Researcher: The surface in question is a patch of strands and loops, mixing aromatic and polar side chains, on a PLAT domain-containing protein from Orbiliaceae. The binder covering it is a nanobody.

Target: MASAFSITITIKNDADFPLTFTGYGGQAGSDFETYPPQVISEHSSETFKETLEEIKNSTEGNASWNMLDQENFDFVDLKLVWLSGEQPLFKAEITGDENGKYELTSTVDGSTKVNVTVTLSKK

Starting nanobody: QVQLQESGGGLVQPGGSLRLSCAASGSISRFDAMGWYRQDPGKGRELVALIYRNGYPYYAGSVKGRFTISRDNAKNTVYLEMSSLKPEDTAVYYCNAQQGRRGRRGPLFWGQGTQVTVSS

Predicted complex (target, then binder):
Amino acid sequence: MASAFSITITIKNDADFPLTFTGYGGQAGSDFETYPPQVISEHSSETFKETLEEIKNSTEGNASWNMLDQENFDFVDLKLVWLSGEQPLFKAEITGDENGKYELTSTVDGSTKVNVTVTLSKK
Amino acid sequence: QVQLQESGGGLVQPGGSLRLSCAASGSISRFDAMGWYRQDPGKGRELVALIYRNGYPYYAGSVKGRFTISRDNAKNTVYLEMSSLKPEDTAVYYCNAQQGRRGRRGPLFWGQGTQVTVSS
């Protein structure tokens, strides 16, 4: 049967350098309909989507990217963690921004079909 | 400890072309990015081009469309093809490799530089 749950994640990279993919994880039985992007170019957006079969009530997923800041050589990691299913959750964080140059915001909408927008921007 | 060795610099007329090479003493597939910075006397180093682990190229605006970065993982070498060279491209070009640790600043590796001079 078609999946009852999904999470669609759009990442807006409003910074001057690209985000490059470092990995993903998740439980068996969930599938990326669209895989996390290998690159999110500077001043661009990319979208990916994970679905969950209804027989499984929830699953955890995660994905991460790295931005190599060429002005100060910080290695800024973006990490997303989510729980899909009946009680969806989403969390985003950055680490490695030693110079405090970046701001991360997110919006989350929906319940069974969750839409997330994460924006990384320069302060 | 990785060592980086540049070659291919020299004197060229405006409008000319050069190919820089950067050979690494070990596998370059472990770096998050490799590429080139350049430096004029009395100025700081300026980014020219990078190639990321996944093959994505990144260029400074001043060289986009004129320079092409590439790599050969089997030869542990990164190349910079420079065309339509201008006197403003005159600089010492340094190979750079970047290896990050998750969530922190990681080590940078630099070559010793190769001179590129664009002059009539």
């Amino acid at each position: 049967m078609a999946s009852a749950f999904s999470i669609t994640i759009t990442i807006k990279n409003d910074a001057d350098f690209p985000l490059t993919f470092t990995g993903y994880g998740g439980q068996a039985g969930s599938d990326f309909e669209t895989y996390p992007p290998q690159v999110i170019s500077e001043h661009s957006s990319e979208t990916f989507k994970e679905t969950l079969e209804e027989i499984k009530n929830s699953t955890e997923g995660n994905a991460s990217w790295n931005m190599l800041d060429q002005e100060n050589f910080d290695f800024v990691d973006l990490k997303l963690v989510w729980l899909s299913g009946e009680q969806p959750l989403f969390k985003a964080e950055i680490t490695g921004d030693e110079n405090g140059k970046y701001e991360l915001t997110s919006t989350v909408d929906g319940s069974t079909k969750v839409n997330v927008t994460v924006t990384l921007s320069k302060k | 400890q990785v060592q980086l060795q540049e070659s291919g610099g020299g004197l060229v007329q405006p409008g000319g072309s050069l190919r820089l090479s950067c050979a690494a003493s070990g596998s370059i597939s472990r770096f998050d990015a490799m590429g080139w910075y350049r430096q004029d006397p009395g100025k700081g180093r300026e980014l020219v081009a990078l190639i990321y682990r996944n093959g994505y190229p990144y260029y400074a605006g001043s060289v986009k469309g004129r320079f092409t970065i590439s790599r050969d993982n089997a030869k542990n070498t990164v190349y910079l093809e420079m065309s339509s060279l201008k006197p403003e491209d005159t600089a010492v070009y340094y190979c750079n490799a970047q290896q990050g640790r998750r969530g922190r600043r990681g080590p940078l590796f630099w070559g010793q530089g190769t001179q590129v001079t664009v002059s009539s």

Modeller: All structures here, and all verdicts on whether binding rises, falls or holds, are computed rather than measured. Numbering is sequential along each chain, not an antibody scheme. Substituted residues belong to the binder, and the residues they touch to the target. Each variant is compared with the template, the best design so far.

Researcher: Take p.Tyr52Trp/p.Gly100Asn. Tyr52 in CDR2 packs against Pro18, Thr20 and Leu68, and Gly100 in CDR3 grazes Phe75. Would one anticipate weaker binding?

Modeller: Yes, much weaker binding is anticipated. No reliable pose emerges. Tryptophan may be too bulky there, but the substitutions cannot be separated.

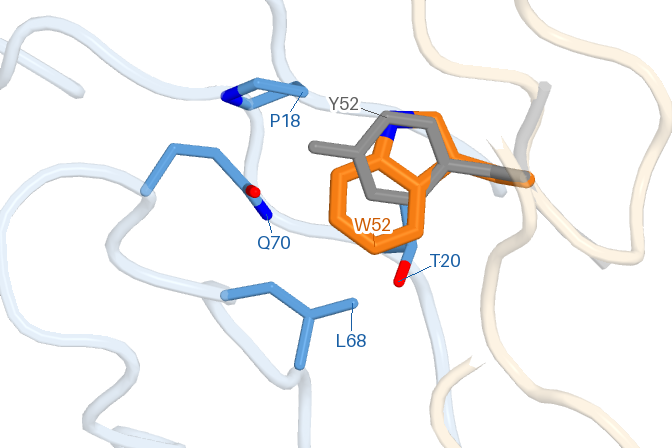
p.Tyr52Trp overlaid on the template's pose by Pro18, Thr20, Leu68 and Gln70, with the old side chain gray, the new orange and target residues blue. Each close-up shows one of several predicted models, with close polar atoms joined by dashes; the text follows the consensus of the predictions, so the two can differ.

Researcher: In p.Tyr52Asp/p.Leu108Lys, the second site is a CDR3 leucine resting on Phe73. Is this likely to be harmful?

Modeller: Yes, likely very harmful. The complex cannot be modelled confidently, perhaps because both substitutions put charge against nonpolar surface.

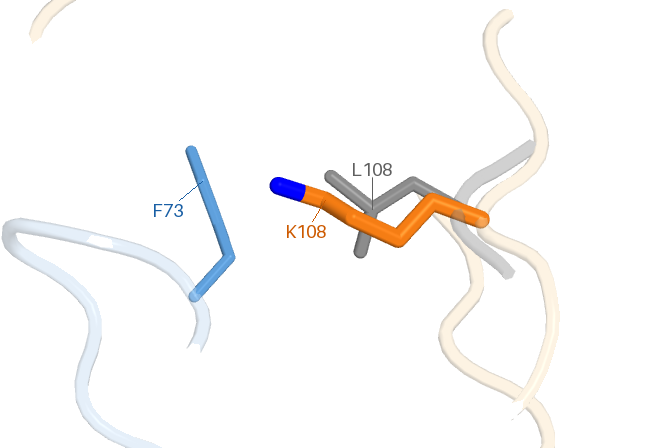
p.Leu108Lys overlaid on the template's pose beside Phe73.

Researcher: Up, down or flat: what is predicted for p.Tyr52Pro/p.Leu108Ala, at the same two contacts?

Modeller: Far down, with no dependable pose. Both side chains shrink, presumably giving up packing, and proline may distort CDR2.

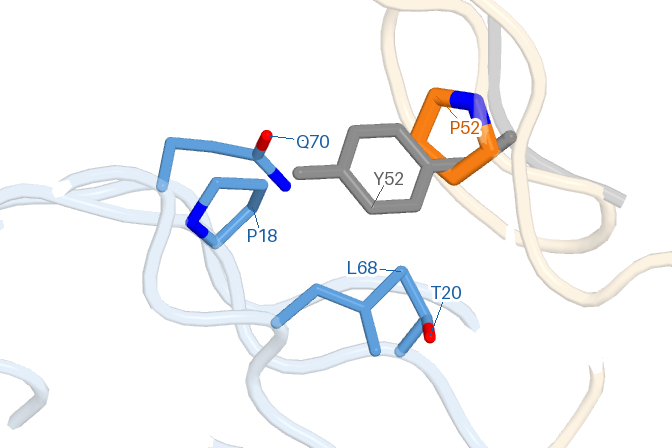
p.Tyr52Pro overlaid on the template's pose near Pro18, Thr20, Leu68 and Gln70.

Researcher: Asp32 in CDR1 brushes Leu68 and Phe75, and Arg104 in CDR3 brushes Phe75 and Gly96. Would one expect p.Asp32Met/p.Arg104Trp to bind less well?

Modeller: Yes, weaker binding is expected. Met32 packs on Asn66 and Leu68, but Trp104 only skims Phe75 and Asp77. The binder's Gly103 loses its backbone hydrogen bond to Gly96, which may outweigh the added packing.

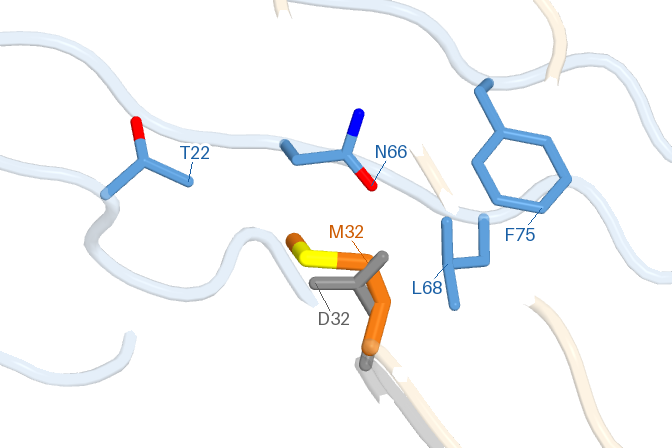
p.Asp32Met with Thr22, Asn66, Leu68 and Phe75.

Researcher: Ala33 in CDR1 just reaches Leu68. Is p.Ala33Val likely to hurt?

Modeller: Yes, likely severely. This substitution alone leaves no credible pose, suggesting little room for a branched side chain.

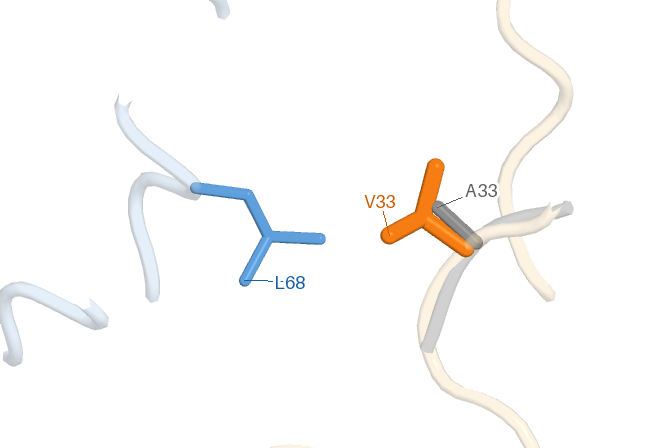
p.Ala33Val overlaid on the template's pose beside Leu68.

Researcher: Tyr58 in CDR2 packs against Phe17, Pro18 and Glu42 and hydrogen-bonds to the Asp16 backbone. Arg104 still makes only glancing contact. Is the prediction for p.Tyr58Phe/p.Arg104Lys up, down or flat?

Modeller: Flat, so the template stays. Phe58 keeps the packing without the hydrogen bond, and Lys104 remains peripheral. The hydroxyl appears dispensable.

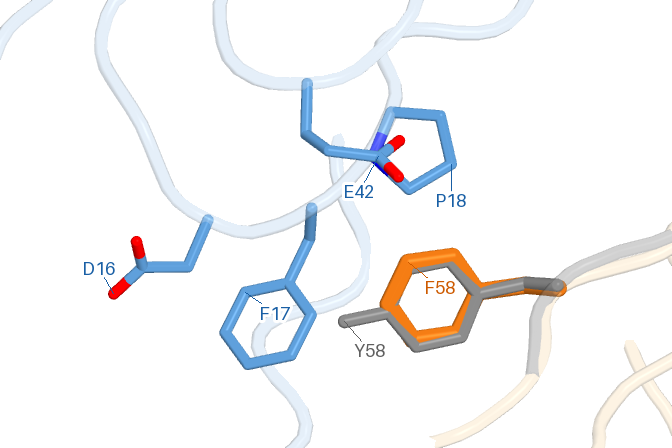
p.Tyr58Phe with Asp16, Phe17, Pro18 and Glu42.

Researcher: Would one anticipate weaker binding from p.Tyr58His, replacing that same ring?

Modeller: Yes, weaker binding is anticipated. His58 touches Pro18 and hydrogen-bonds to Glu42, but leaves Phe17 and Asp16. Although the binder's Trp110 gains Phe73, a smaller, more polar ring at 58 seems a poorer cover for this loop.

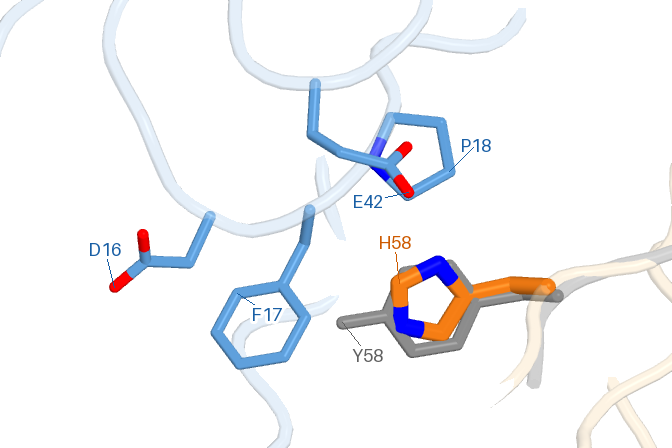
p.Tyr58His with Asp16, Phe17, Pro18 and Glu42.

Researcher: Asn54 in CDR2 hydrogen-bonds to the Gln38 backbone, and Tyr58 still lies on Phe17, Pro18 and Glu42. Is p.Asn54Phe/p.Tyr58Phe likely to be harmful?

Modeller: No, likely beneficial, and it becomes the template. Phe54 spreads over Thr20, Phe21, Gln38 and Val39, while Phe58 retains its packing. The binder's Tyr52 gains a hydrogen bond to Gln70, and its Tyr56 one to Glu42. Broader packing at 54 is a plausible cause, though that substitution never appears alone.

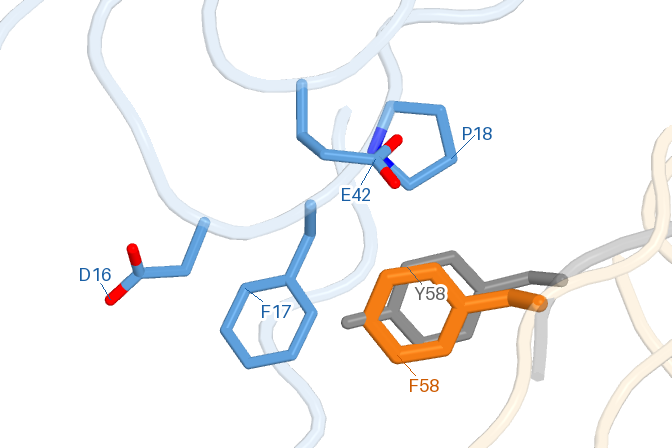
p.Tyr58Phe with Asp16, Phe17, Pro18 and Glu42.

Researcher: Pro107 in CDR3 has no consistent target contact. Up, down or flat for p.Pro107Glu?

Modeller: Up, by prediction, and it is carried forward. Glu107 scarcely meets Phe75. Elsewhere the binder's Gln98 gains packing on Phe75, while its Phe54 loses Thr20 and its Gly103 a hydrogen bond to Asp77. These contacts do not explain the gain.

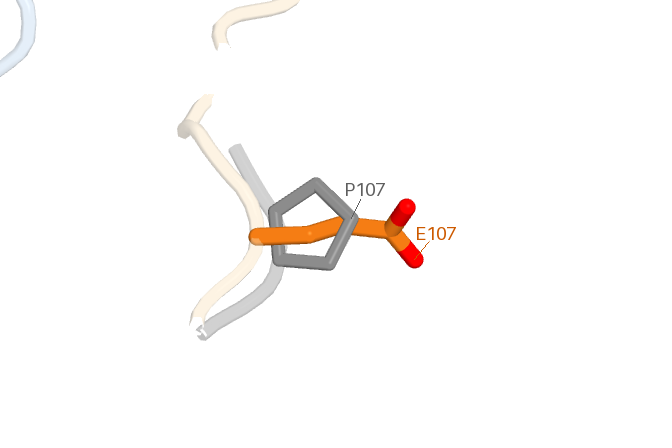
p.Pro107Glu, with no target residue close enough to draw.

Researcher: Ala33 still grazes Leu68. On this template, would one expect p.Ala33Val to bind less well?

Modeller: Yes, far weaker binding is expected. Val33 packs on Leu68, but the binder's Tyr52 loses Leu68 and its bond to Gln70, and its Phe54 loses Val39. Valine apparently gains its contact by crowding out more useful ones.

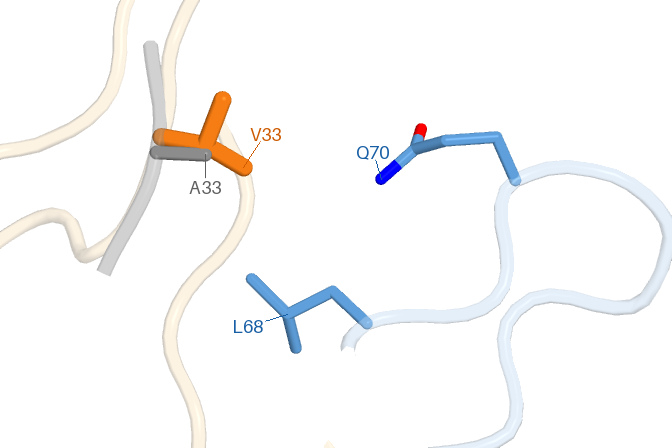
p.Ala33Val with Leu68 and Gln70.

Researcher: Tyr52 now combines its packing with the Gln70 bond, and Phe58 covers Phe17, Pro18 and Glu42. Is p.Tyr52Glu/p.Phe58Tyr likely to be harmful?

Modeller: Yes, likely very harmful, with no trustworthy pose. Tyrosine at 58 was tolerated earlier, so suspicion falls on the charge and lost ring at 52.

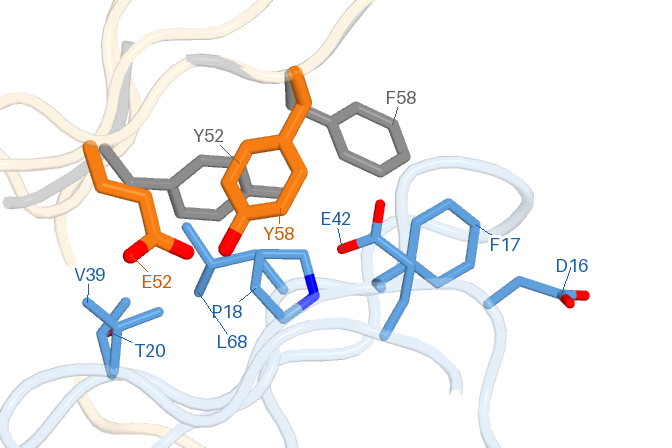
p.Tyr52Glu/p.Phe58Tyr overlaid on the template's pose near Asp16, Phe17, Pro18, Thr20, Glu42 and Leu68.

Researcher: Asp32 now packs against Leu68, which Tyr52 also touches. Is p.Asp32Trp/p.Tyr52Phe predicted to go up, down or stay flat?

Modeller: Sharply down, without a convincing pose. Phenylalanine cannot hydrogen-bond to Gln70, and tryptophan may crowd Leu68; either could be responsible.

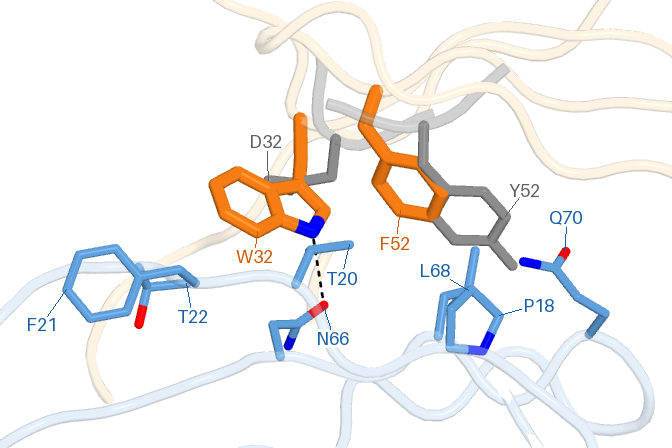
p.Asp32Trp/p.Tyr52Phe with Pro18, Thr20, Asn66, Leu68 and Gln70.

Researcher: Tyr56 in CDR2 packs on Pro18, Val39 and Ser41 and hydrogen-bonds to Ser41 and Glu42. Gln99 in CDR3 skims Phe75. Would one anticipate weaker binding from p.Tyr56Trp/p.Gln99Lys?

Modeller: Yes, far weaker binding is anticipated. Trp56 retains only Val39, and Lys99 stays marginal. The binder's Phe54 loses Gln38 and Val39, and its Tyr52 the Gln70 bond. The larger ring probably unsettles CDR2.

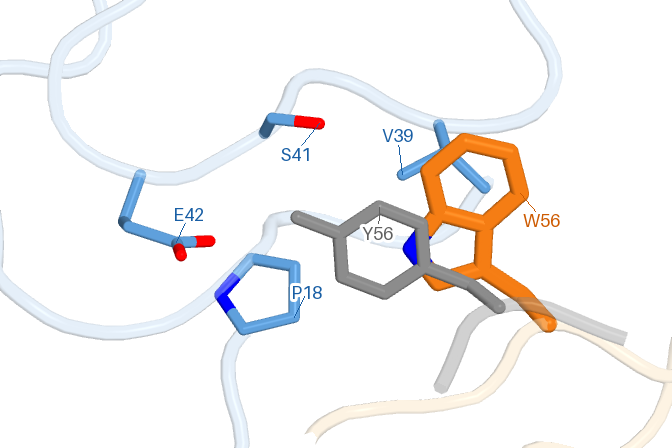
p.Tyr56Trp with Pro18, Val39, Ser41 and Glu42.

Researcher: Gly55 in CDR2 makes no lasting contact, and Gly100 just reaches Phe75. Is p.Gly55Asp/p.Gly100Ser likely to hurt?

Modeller: No, it is likely to help, and this is the new template. Ser100 hydrogen-bonds to Asn66 and packs on Phe75, while Asp55 stays clear of the target. A small hydroxyl side chain seems to suit that spot, though Asp55 could contribute indirectly.

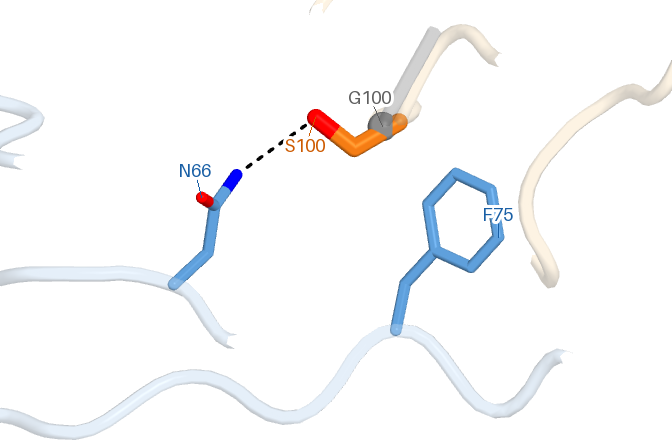
p.Gly100Ser with Asn66 and Phe75.

Researcher: Tyr56 retains its packing and both hydrogen bonds, and Gly106 in CDR3 brushes Phe75. Up, down or flat for p.Tyr56Glu/p.Gly106His?

Modeller: Steeply down is the prediction, and no firm pose is found. Glutamate removes the ring and may repel the target's Glu42, while histidine could strain CDR3.

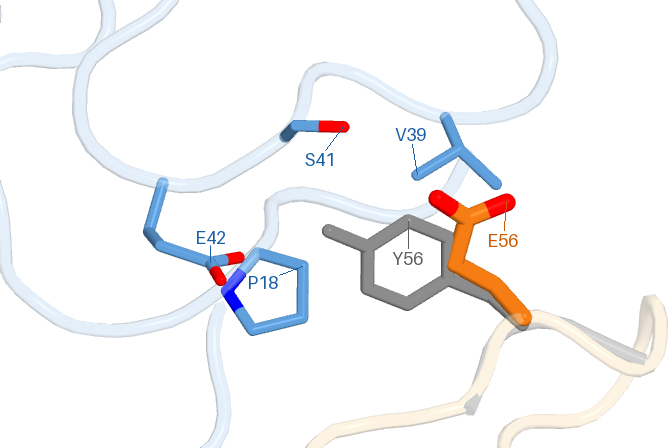
p.Tyr56Glu overlaid on the template's pose by Pro18, Val39, Ser41 and Glu42.

Researcher: Phe54 spans Thr20, Phe21, Gln38 and Val39, and Ser100 engages Asn66 and Phe75. Would one expect p.Phe54Gly/p.Ser100Thr to bind less well?

Modeller: Yes, much weaker binding is expected. Neither new residue keeps a steady contact, the pose shifts, and the binder's framework Tyr37 loses its bond to the Gln70 backbone. Removing the ring probably costs an anchor, though threonine's extra methyl may also interfere.

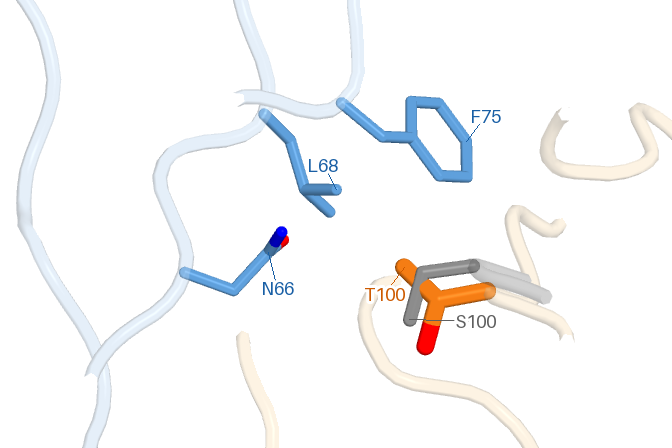
p.Ser100Thr with Asn66, Leu68 and Phe75.

Researcher: Leu50 in CDR2 rests on Gln70, and Ser100 still bonds to Asn66. Is p.Leu50Tyr/p.Ser100Val likely to be harmful?

Modeller: Yes, likely harmful. Tyr50 hydrogen-bonds to Gln70, but the binder's Tyr37 loses its bond to that side chain, and its Phe58 loses Pro18. Val100 packs on Leu68 and Phe75 but cannot bond to Asn66. The new contacts apparently fail to repay these losses.

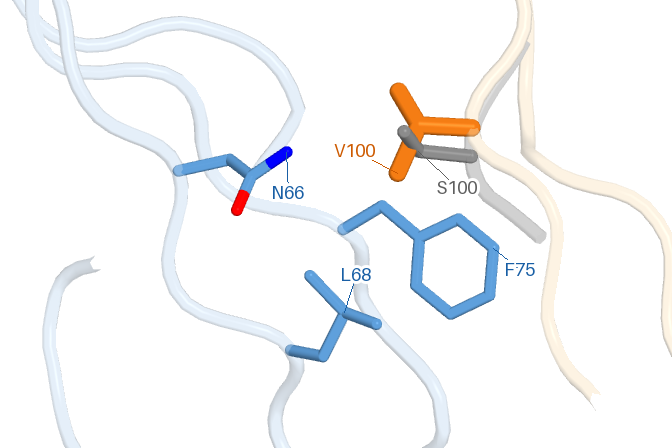
p.Ser100Val with Asn66, Leu68 and Phe75.

Researcher: Which design comes out best, and what does this target want?

Modeller: The best carries p.Asn54Phe/p.Gly55Asp/p.Tyr58Phe/p.Gly100Ser/p.Pro107Glu. It is predicted to bind far better than the start, with a confidently modelled interface.

Final nanobody: QVQLQESGGGLVQPGGSLRLSCAASGSISRFDAMGWYRQDPGKGRELVALIYRFDYPFYAGSVKGRFTISRDNAKNTVYLEMSSLKPEDTAVYYCNAQQSRRGRRGELFWGQGTQVTVSS

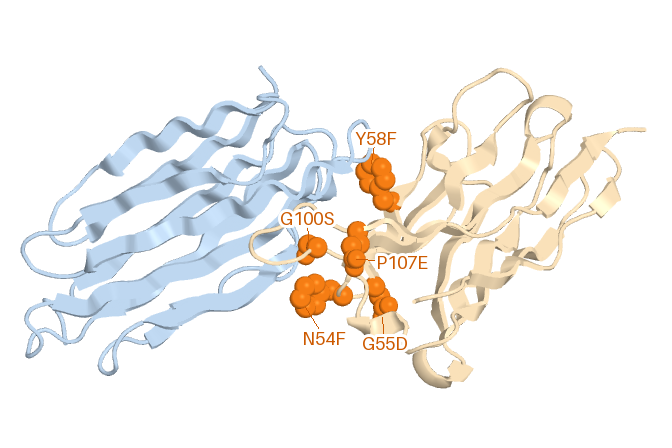
The whole final complex, target pale blue and binder pale orange, with side chains that differ from the start as orange spheres.

Modeller: The predictions favor aromatic CDR2 side chains over the target's Pro18 and Val39 region: tyrosine at 52 and 56, offering both packing and hydrogen bonds, phenylalanine at 54, and phenylalanine or tyrosine at 58. The binder's Tyr37, Leu47, Leu50, Tyr52 and Gln98 surround the target's Gln70. In CDR3, the predictions favor serine at 100 for Asn66, leucine at 108 for Phe73 and Phe75, and glutamate over proline at 107. The binder's Arg53 also hydrogen-bonds to Thr20 and Phe21, and its Arg105 forms a salt bridge with Asp74, though neither is varied.

The clearest things to avoid are valine in place of Ala33 and histidine at 58. The predictions also disfavor replacing Tyr52, Phe54, Tyr56 or Leu108, adding bulk at 32, and branching at 100, although that evidence comes entirely from paired substitutions.